# Nanobody design against a glyoxalase-like domain-containing protein

The target was a glyoxalase-like domain-containing protein from Pseudomonadota.

Target sequence: MSPLPLPSAVVFAKDVARLAAFYEAVAGLVARERAADHVVLETPGFQLVVHGLPKRVAAAIEIGVPPRVREDVPIKLALPVASIAEARRQAAALGGRIAPPARAWEARGFRACDGHDPEGNVFQVRETAGG

Starting nanobody, numbered sequentially along the chain: QVQLQESGGGLVQPGGSLRLSCAASGFTSSSPGMSWVRQAPGEGREWVSFITVDRGRTYYADSVKGRFTIARDNVKNTLYLLMDSLKSDDTAVYYCAKYAEDSTGDYTLYWGQGTQVTVSS

Predicted structure:
């Protein structure tokens, strides 16, 4: 019996290359496939697909700088990172943001902090809580 | 006081070239990266390109990829945007933008005043 496909999420992007670069740098994901309309990123046990919107839809959307944060979204991607502090630096470098240390918290054996990518999609980063 | 000052804009014919500069001063903490952003008449601000400080990685919006080059001179603390094969659609005010860490550990976005680029036949 073939193994099941990895758990996965798809994030839709106006600019595929920009958003993929963001998650590669911030969460250390490794690109397994790069195509004109998508990039497949992986970490052990999980796959993130950054997929372009249809050209007509993408052309009709304007992403500000900084982007409008999409706060009323019912789903938040949560990604493991080696260091939230380094992820925060990388997010700022690449047009997103991770909230300052005062907004971080601990739960279930990890520290977590929320942020948004350069297109305004919210996400969370998590690092192992030290013992 | 943190300041960003752009220069190098002007009037150019289609197919022409320009080099924009951004001088950064007054920063007391490291910056993770710098970017160019533009705003065409009647439009919102559009990301153009950015470069990371620590690794020098460069990224470009699809609309400028292959025509624009972002570069940084670490000695002069100056950001450049080399623009080739300019089109009328590139007409905009070009801003230098930089995130910098504040005292709370947050990253604040700083903007320059902008420099006008006009591409007309």
């Amino acid at each position: 019996m073939s193994p099941l496909p990895l758990p996965s999420a798809v994030v839709f992007a106006k600019d595929v290359a920009r958003l993929a670069a963001f998650y590669e740098a911030v969460a250390g994901l490794v690109a397994r496939e790069r195509a004109a309309d998508h990039v497949v990123l992986e970490t052990p046990g999980f796959q993130l697909v950054v997929h372009g919107l249809p050209k007509r839809v993408a052309a009709a959307i304007e992403i500000g700088v900084p982007p409008r944060v999409r706060e009323d979204v019912p789903i938040k991607l949560a990604l493991p990172v080696a260091s939230i502090a380094e992820a925060r630096r990388q997010a700022a470098a690449l047009g997103g943001r991770i909230a300052p240390p005062a907004r971080a918290w601990e739960a279930r054996g990890f520290r977590a902090c929320d942020g948004h990518d350069p297109e305004g999609n919210v996400f969370q980063v998590r690092e192992t809580a030290g013992g | 006081q943190v300041q960003l000052q752009e220069s190098g804009g002007g009037l150019v014919q289609p197919g022409g070239s320009l080099r924009l500069s951004c001088a950064a001063s007054g920063f007391t903490s490291s910056s993770p990266g710098m970017s160019w952003v533009r705003q065409a008449p009647g439009e919102g601000r559009e990301w153009v390109s950015f470069i990371t400080v620590d690794r020098g990685r460069t990224y470009y919006a699809d609309s400028v990829k292959g025509r624009f080059t972002i570069a940084r001179d670490n000695v002069k603390n100056t950001l450049y945007l080399l623009m080739d094969s300019l089109k009328s659609d590139d007409t905009a005010v070009y801003y230098c933008a930089k995130y910098a860490e504040d005292s709370t550990g947050d990253y604040t976005l700083y903007w320059g005043q902008g420099t006008q680029v006009t591409v007309s036949s």

All structures and outcomes here were predicted rather than measured, and real binding may differ.

## The CDRs around the target's Arg88 to Leu94 helix

The first design, Arg55→Gly in CDR2, ranked lower than the starting nanobody, which remained the parent sequence. Neither arginine nor glycine made a lasting contact with the target, so the contacts did not explain the drop.

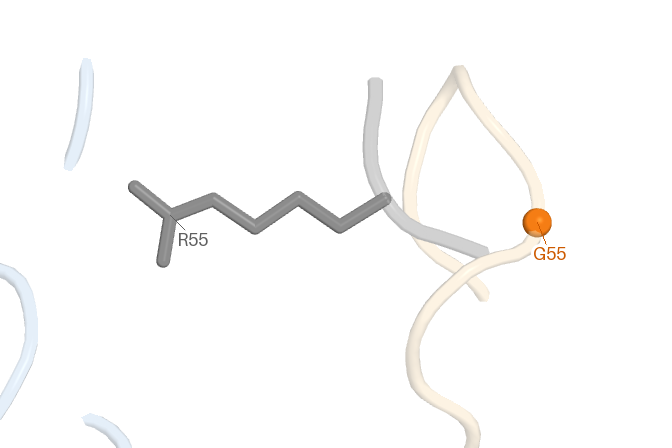
Arg55→Gly with the old binder laid onto the new pose, the old side chain gray and the new residue orange; target residues, otherwise blue, are too distant to be drawn. Each close-up shows one of several predicted models, with close polar atoms joined by dashes; the text goes by what most predictions agree on, which may be fewer bonds.

Tyr99→Phe in CDR3 was predicted to diminish binding. The replacement removed only a hydroxyl group, and both rings rested against target Ala92, leaving no obvious cause at the interface.

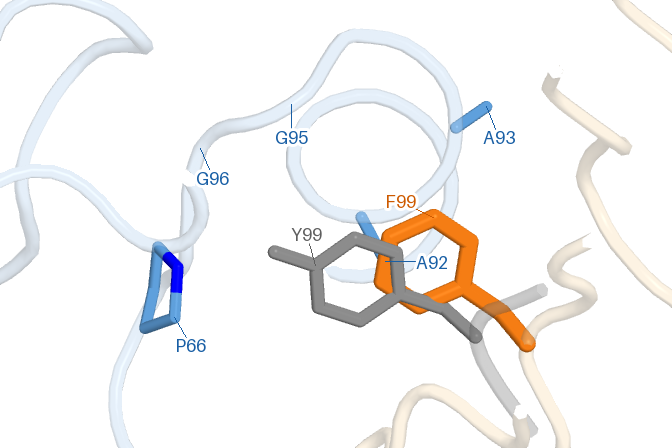
Tyr99→Phe beside target Pro66, Ala92, Ala93, Gly95 and Gly96.

Gly33→Met + Arg55→Tyr was expected to hurt badly. In CDR1, methionine reached target Ala93, where glycine had made no consistent contact, while position 55 stayed clear of the target. An added contact evidently did not guarantee a better design, though neither replacement could be blamed alone.

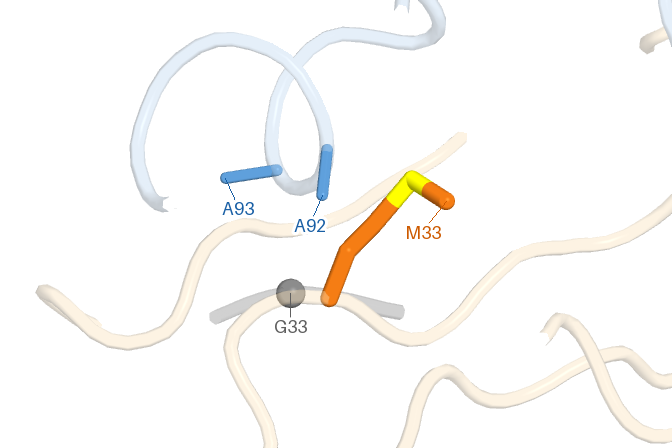
Gly33→Met beside target Ala92 and Ala93.

With Phe50→Val + Tyr107→Glu, the nanobody was far less likely to bind, by the model. In the parent sequence, Phe50 of CDR2 lay against target Leu94, and Tyr107 of CDR3 covered target Arg88, Arg89 and Ala92. Without those rings the binder could not be placed reliably, so there was no evidence that glutamate paired with the arginines.

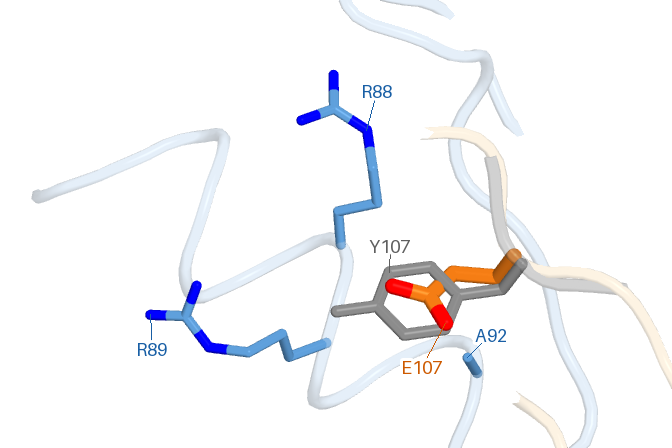
Tyr107→Glu with target Arg88, Arg89 and Ala92.

Arg57→Asn + Tyr107→Thr also ranked far lower. Arg57 in CDR2 had only grazed target Ala25 and Leu94, and the new complex was again too uncertain to interpret. This design and the previous one both lacked Tyr107, which made the missing ring a suspect without isolating it.

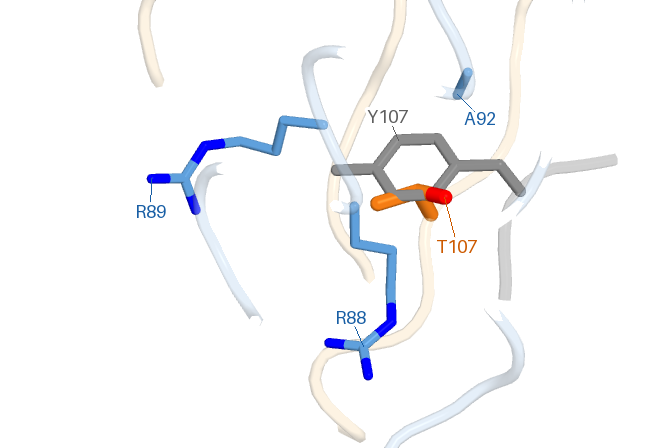
Tyr107→Thr with target Arg88, Arg89 and Ala92.

Pro32→Ile in CDR1 was predicted to be damaging. Proline sat against target Arg89, Ala92 and Ala93, whereas isoleucine kept Arg89 and Ala93 but lost Ala92. The compact proline ring, which also restrains the backbone, may have fitted this helix face better than a larger side chain could.

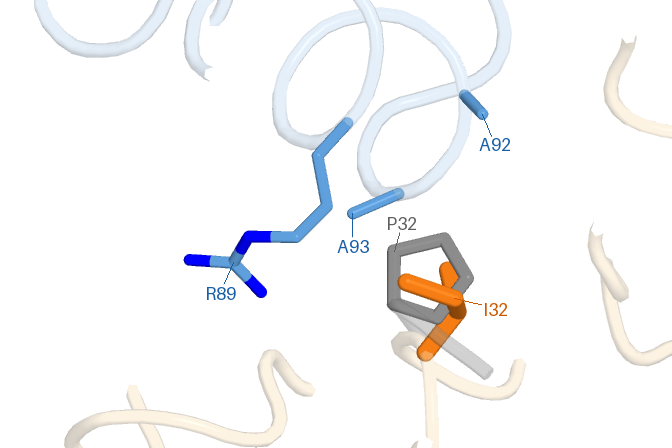
Pro32→Ile next to target Arg89, Ala92 and Ala93.

Pro32→Leu + Phe50→Tyr was expected to diminish binding sharply. Leu32 only brushed target Arg89 and Ala93, giving up proline's close fit. Tyr50 kept the contact with target Leu94, added Ala93, and hydrogen-bonded to the backbone of both. Either these bonds failed to offset the loss in CDR1, or the tyrosine carried a cost of its own.

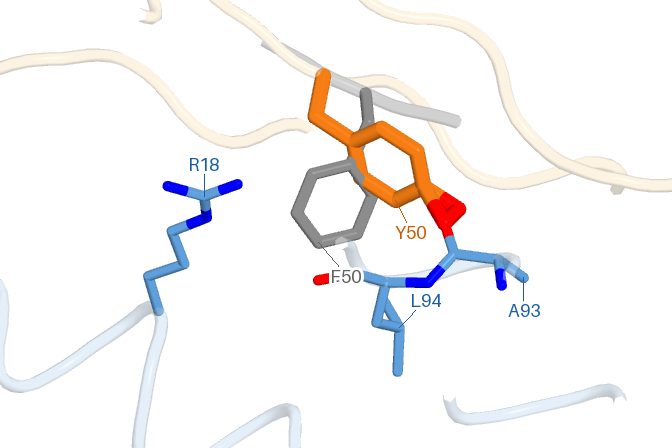
Phe50→Tyr with target Arg18, Ala93 and Leu94.

Gly33→Ala was predicted to be tolerated, ranking about level with the parent sequence. The added methyl group met target Ala93, which glycine had not steadily reached. There seemed to be room for a small side chain but little reward, and glycine was retained.

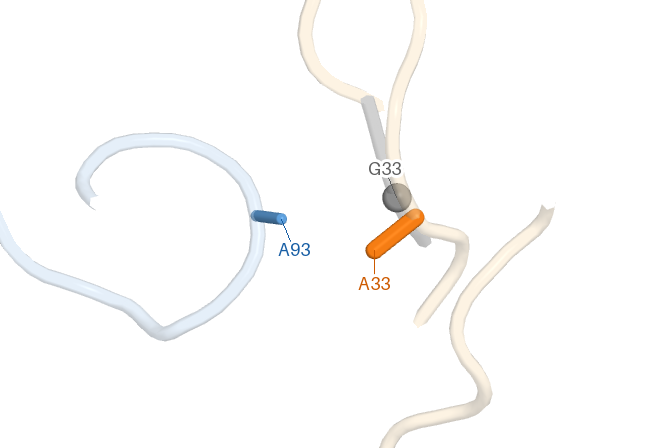
Gly33→Ala beside target Ala93.

## CDR3 and CDR1 along the helix and its neighboring loop

Tyr99→Val was predicted to be advantageous, and this design became the parent sequence. Valine still touched target Ala92, while contacts appeared in CDR2: Phe50 with target Arg18, Thr52 with target Leu94, and a hydrogen bond from Asp54 to target Gln90. Since phenylalanine had ranked lower here, the benefit probably came from shedding the bulky ring rather than the hydroxyl, letting the neighboring loop settle against the target.

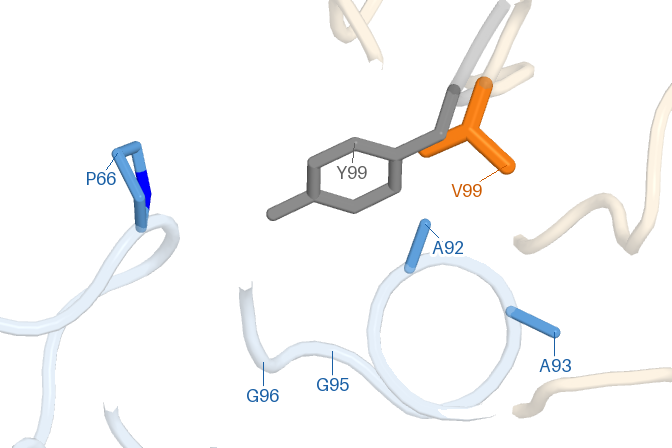
Tyr99→Val beside target Pro66, Ala92, Ala93, Gly95 and Gly96.

On that background, Asp106→Leu in CDR3 ranked far lower. Aspartate had formed a salt bridge with target Arg97 and leaned on target Pro100. Leucine touched both but could not pair with the charge. Binder Trp47 picked up target Val65, while the recently gained Thr52 contact and Asp54 hydrogen bond disappeared. Nonpolar packing appeared to be a poor substitute for an acid opposite Arg97.

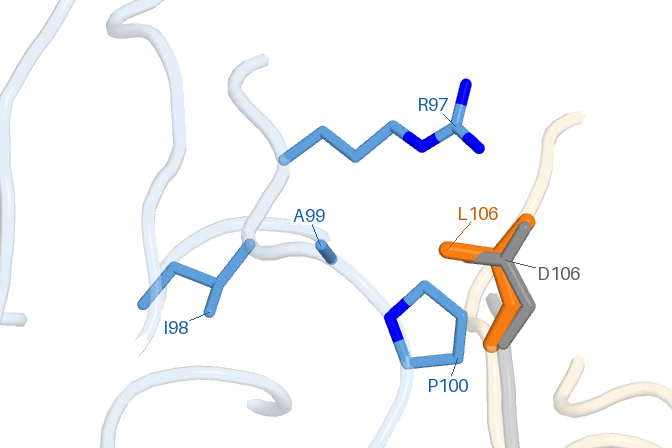
Asp106→Leu with target Arg97, Ile98, Ala99 and Pro100.

The model rated Pro32→Leu + Gly33→Glu much less likely to bind. Whereas glycine had only skimmed target Ala93, Glu33 formed a salt bridge with target Arg89, hydrogen-bonded to Gln90, and pressed against Gln90 and Ala93. However, it also approached the negative charge of target Glu86, and Leu32 lost proline's hold on the helix.

The whole binder shifted. Its Arg45 met target Val65 in place of Val37, and Val99 reached target Ala93, but Thr52 left target Leu94 and Asp54 lost a salt bridge with target Arg89. Attractive local bonds seemed to have come at the expense of the wider fit.

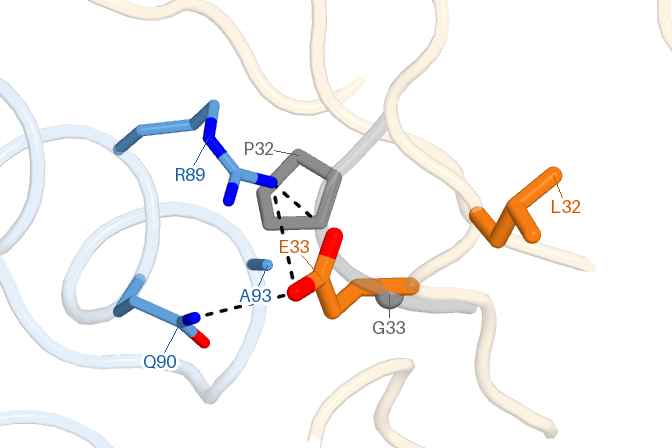
Pro32→Leu + Gly33→Glu near target Arg89, Gln90 and Ala93, with the old binder laid onto the new pose.

## CDR2 and CDR1 near target Ala21, Ala93 and Leu94

Val53→Asp + Tyr59→Leu, both in CDR2, was predicted to boost binding, and the pair joined Val99 in the parent sequence. Position 53 had no stable target contact before or after. Tyr59 had spanned target Ala21 and Leu94, while the smaller leucine kept only Ala21.

Elsewhere, binder Pro32 gained target Gln90, Val99 gained target Ala93, and Arg45 formed a backbone-to-backbone hydrogen bond with target Val65. Binder Phe50, Thr52 and Asp54 lost their respective contacts with target Arg18, Leu94 and Arg89. Less bulk at position 59 may have allowed a better overall fit, but the contribution of Asp53 could not be separated out.

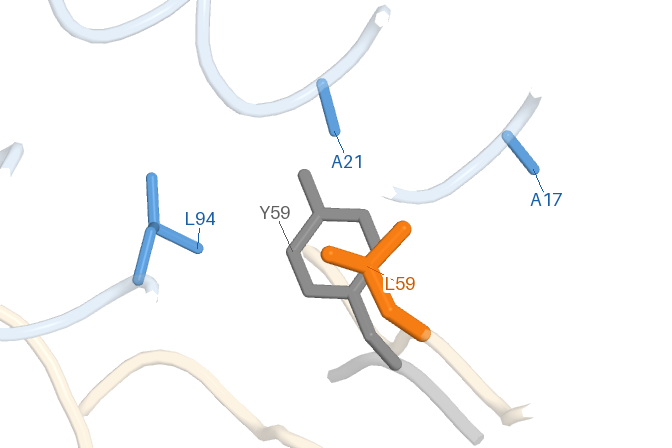
Tyr59→Leu with target Ala17, Ala21 and Leu94.

Phe50→Leu ranked higher again and was carried forward. Phenylalanine had by now been touching target Ala93 and Leu94, and leucine kept only Leu94. Binder Asp54 gained a hydrogen bond to target Gln90, while the contacts just acquired by Pro32, Arg45 and Val99 went away. Leucine plausibly preserved the hydrophobic pairing while leaving CDR2 more room to align with the helix.

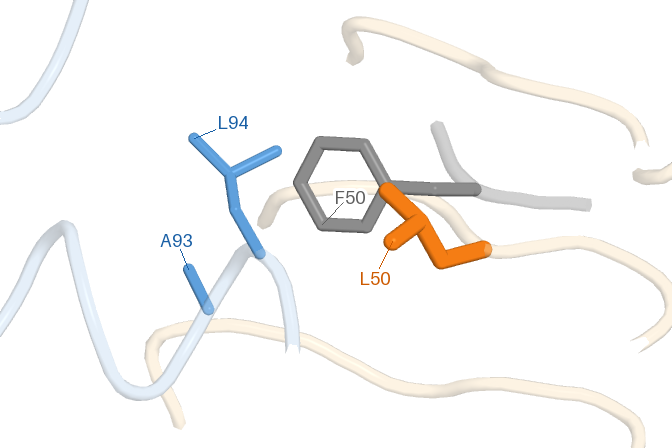
Phe50→Leu beside target Ala93 and Leu94.

Pro32→Tyr + Leu50→Tyr was predicted to be highly damaging. Tyr32 held on to target Arg89 but lost Ala93, which binder Tyr50 and Val99 now touched, and Tyr50 also kept target Leu94. The Asp54 hydrogen bond broke, and binder Arg57 came near the like-charged target Arg34. The added rings may have crowded the helix, although their separate effects were unknown.

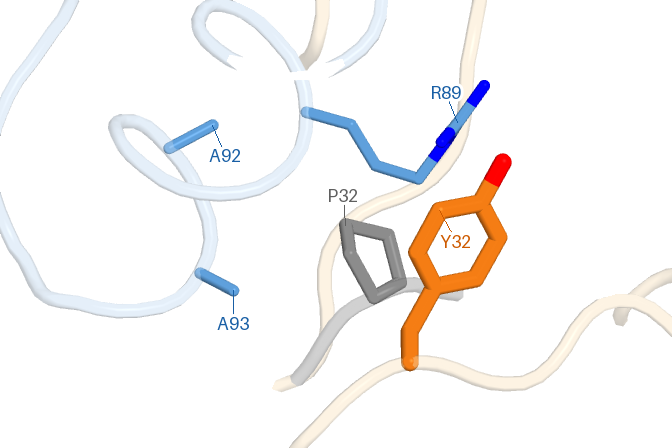
Pro32→Tyr next to target Arg89, Ala92 and Ala93.

## CDR3 near target Arg88, Arg89 and Pro101

Tyr107→Lys was expected to hurt severely. Tyrosine had lain across target Arg88, Arg89 and Ala92, but lysine reached only Ala92, and binder Pro32 also lost target Arg89. A flexible, positively charged chain was probably a poor match for a surface lined with arginines.

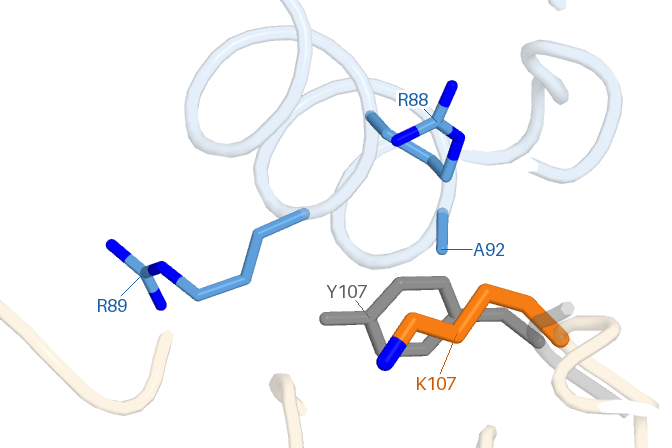
Tyr107→Lys with target Arg88, Arg89 and Ala92.

Tyr107→Phe ranked about the same as the parent sequence, which kept its tyrosine. Phenylalanine preserved the packing against target Arg88, Arg89 and Ala92. This suggested that the aromatic ring did the work and the hydroxyl was dispensable.

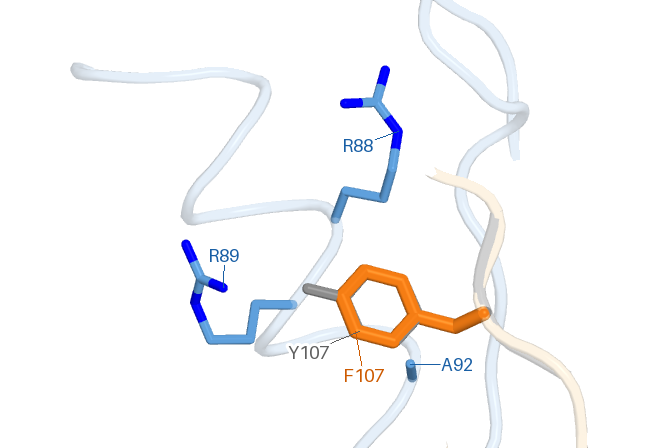
Tyr107→Phe with target Arg88, Arg89 and Ala92.

Gly105→Met was expected neither to help nor to hurt, and was not adopted. Glycine had made only glancing contact with target Arg88, Pro100 and Pro101, while methionine settled against Pro101. The position appeared to accept extra bulk without profiting from it.

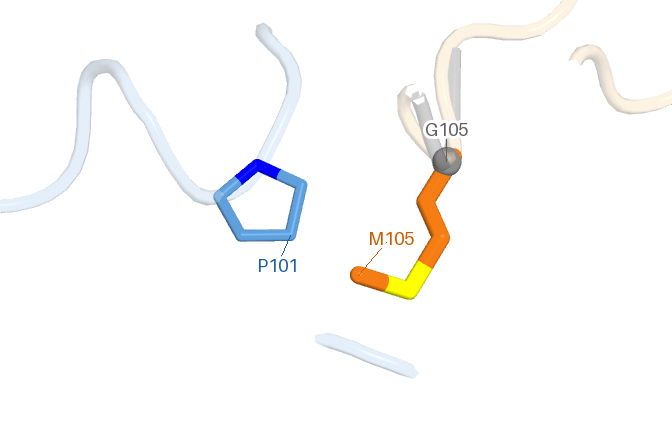
Gly105→Met beside target Pro101.

Tyr107→Arg made the design far less likely to bind, by the model. Arginine still covered target Arg88, Arg89 and Ala92, but binder Asp54 lost its hydrogen bond to target Gln90, and binder Arg57 drew close to target Arg34. Touching the same residues was not enough, probably because arginine, like lysine, brought positive charge to an already positive patch.

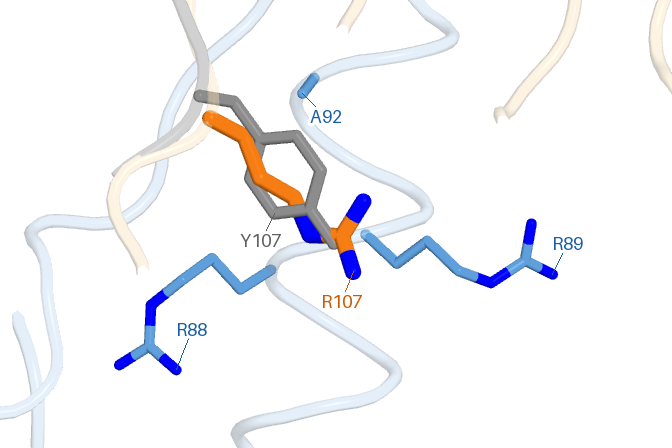
Tyr107→Arg with target Arg88, Arg89 and Ala92.

## The interface as a whole

The best design carried Phe50→Leu + Val53→Asp + Tyr59→Leu + Tyr99→Val. It ranked far higher than the starting nanobody, and its interface was predicted with confidence.

Its sequence: QVQLQESGGGLVQPGGSLRLSCAASGFTSSSPGMSWVRQAPGEGREWVSLITDDRGRTLYADSVKGRFTIARDNVKNTLYLLMDSLKSDDTAVYYCAKVAEDSTGDYTLYWGQGTQVTVSS

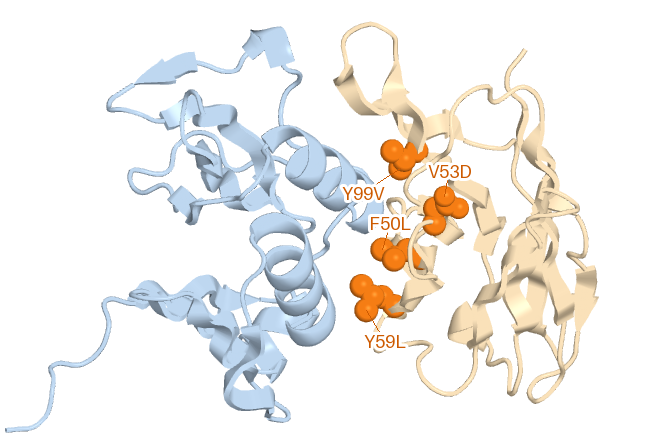
The final complex, with the target pale blue, the binder pale orange and the side chains that differ from the start as orange spheres.

The predictions favored compact, nonpolar side chains against the target's helices: Pro32 on target Arg89 and Ala93, Val99 on Ala92, and Leu50 on Leu94. Leu59, which shared target Ala21 with binder Arg57, fitted that pattern but was tested only together with Asp53. Position 107 called for an uncharged aromatic ring, tyrosine or phenylalanine, over target Arg88, Arg89 and Ala92.

Around this core, the model preferred an acid at position 106 opposite target Arg97, and the best design had Asp54 hydrogen-bonded to target Gln90. The framework also took part, with Val37 and Trp111 on target Val65 and Trp47 on target Arg18. Those positions were never varied, nor was binder Asp62, which remained near the like-charged target Asp15.

The predictions argued against positive charge at 107, trading the salt bridge at 106 for hydrophobic contact, aromatic bulk at 50 or 99, and larger residues in place of Pro32. They gave no reward for the extra packing at 33 or 105, and generally favored side chains that fitted the helices over those that merely touched more of the target.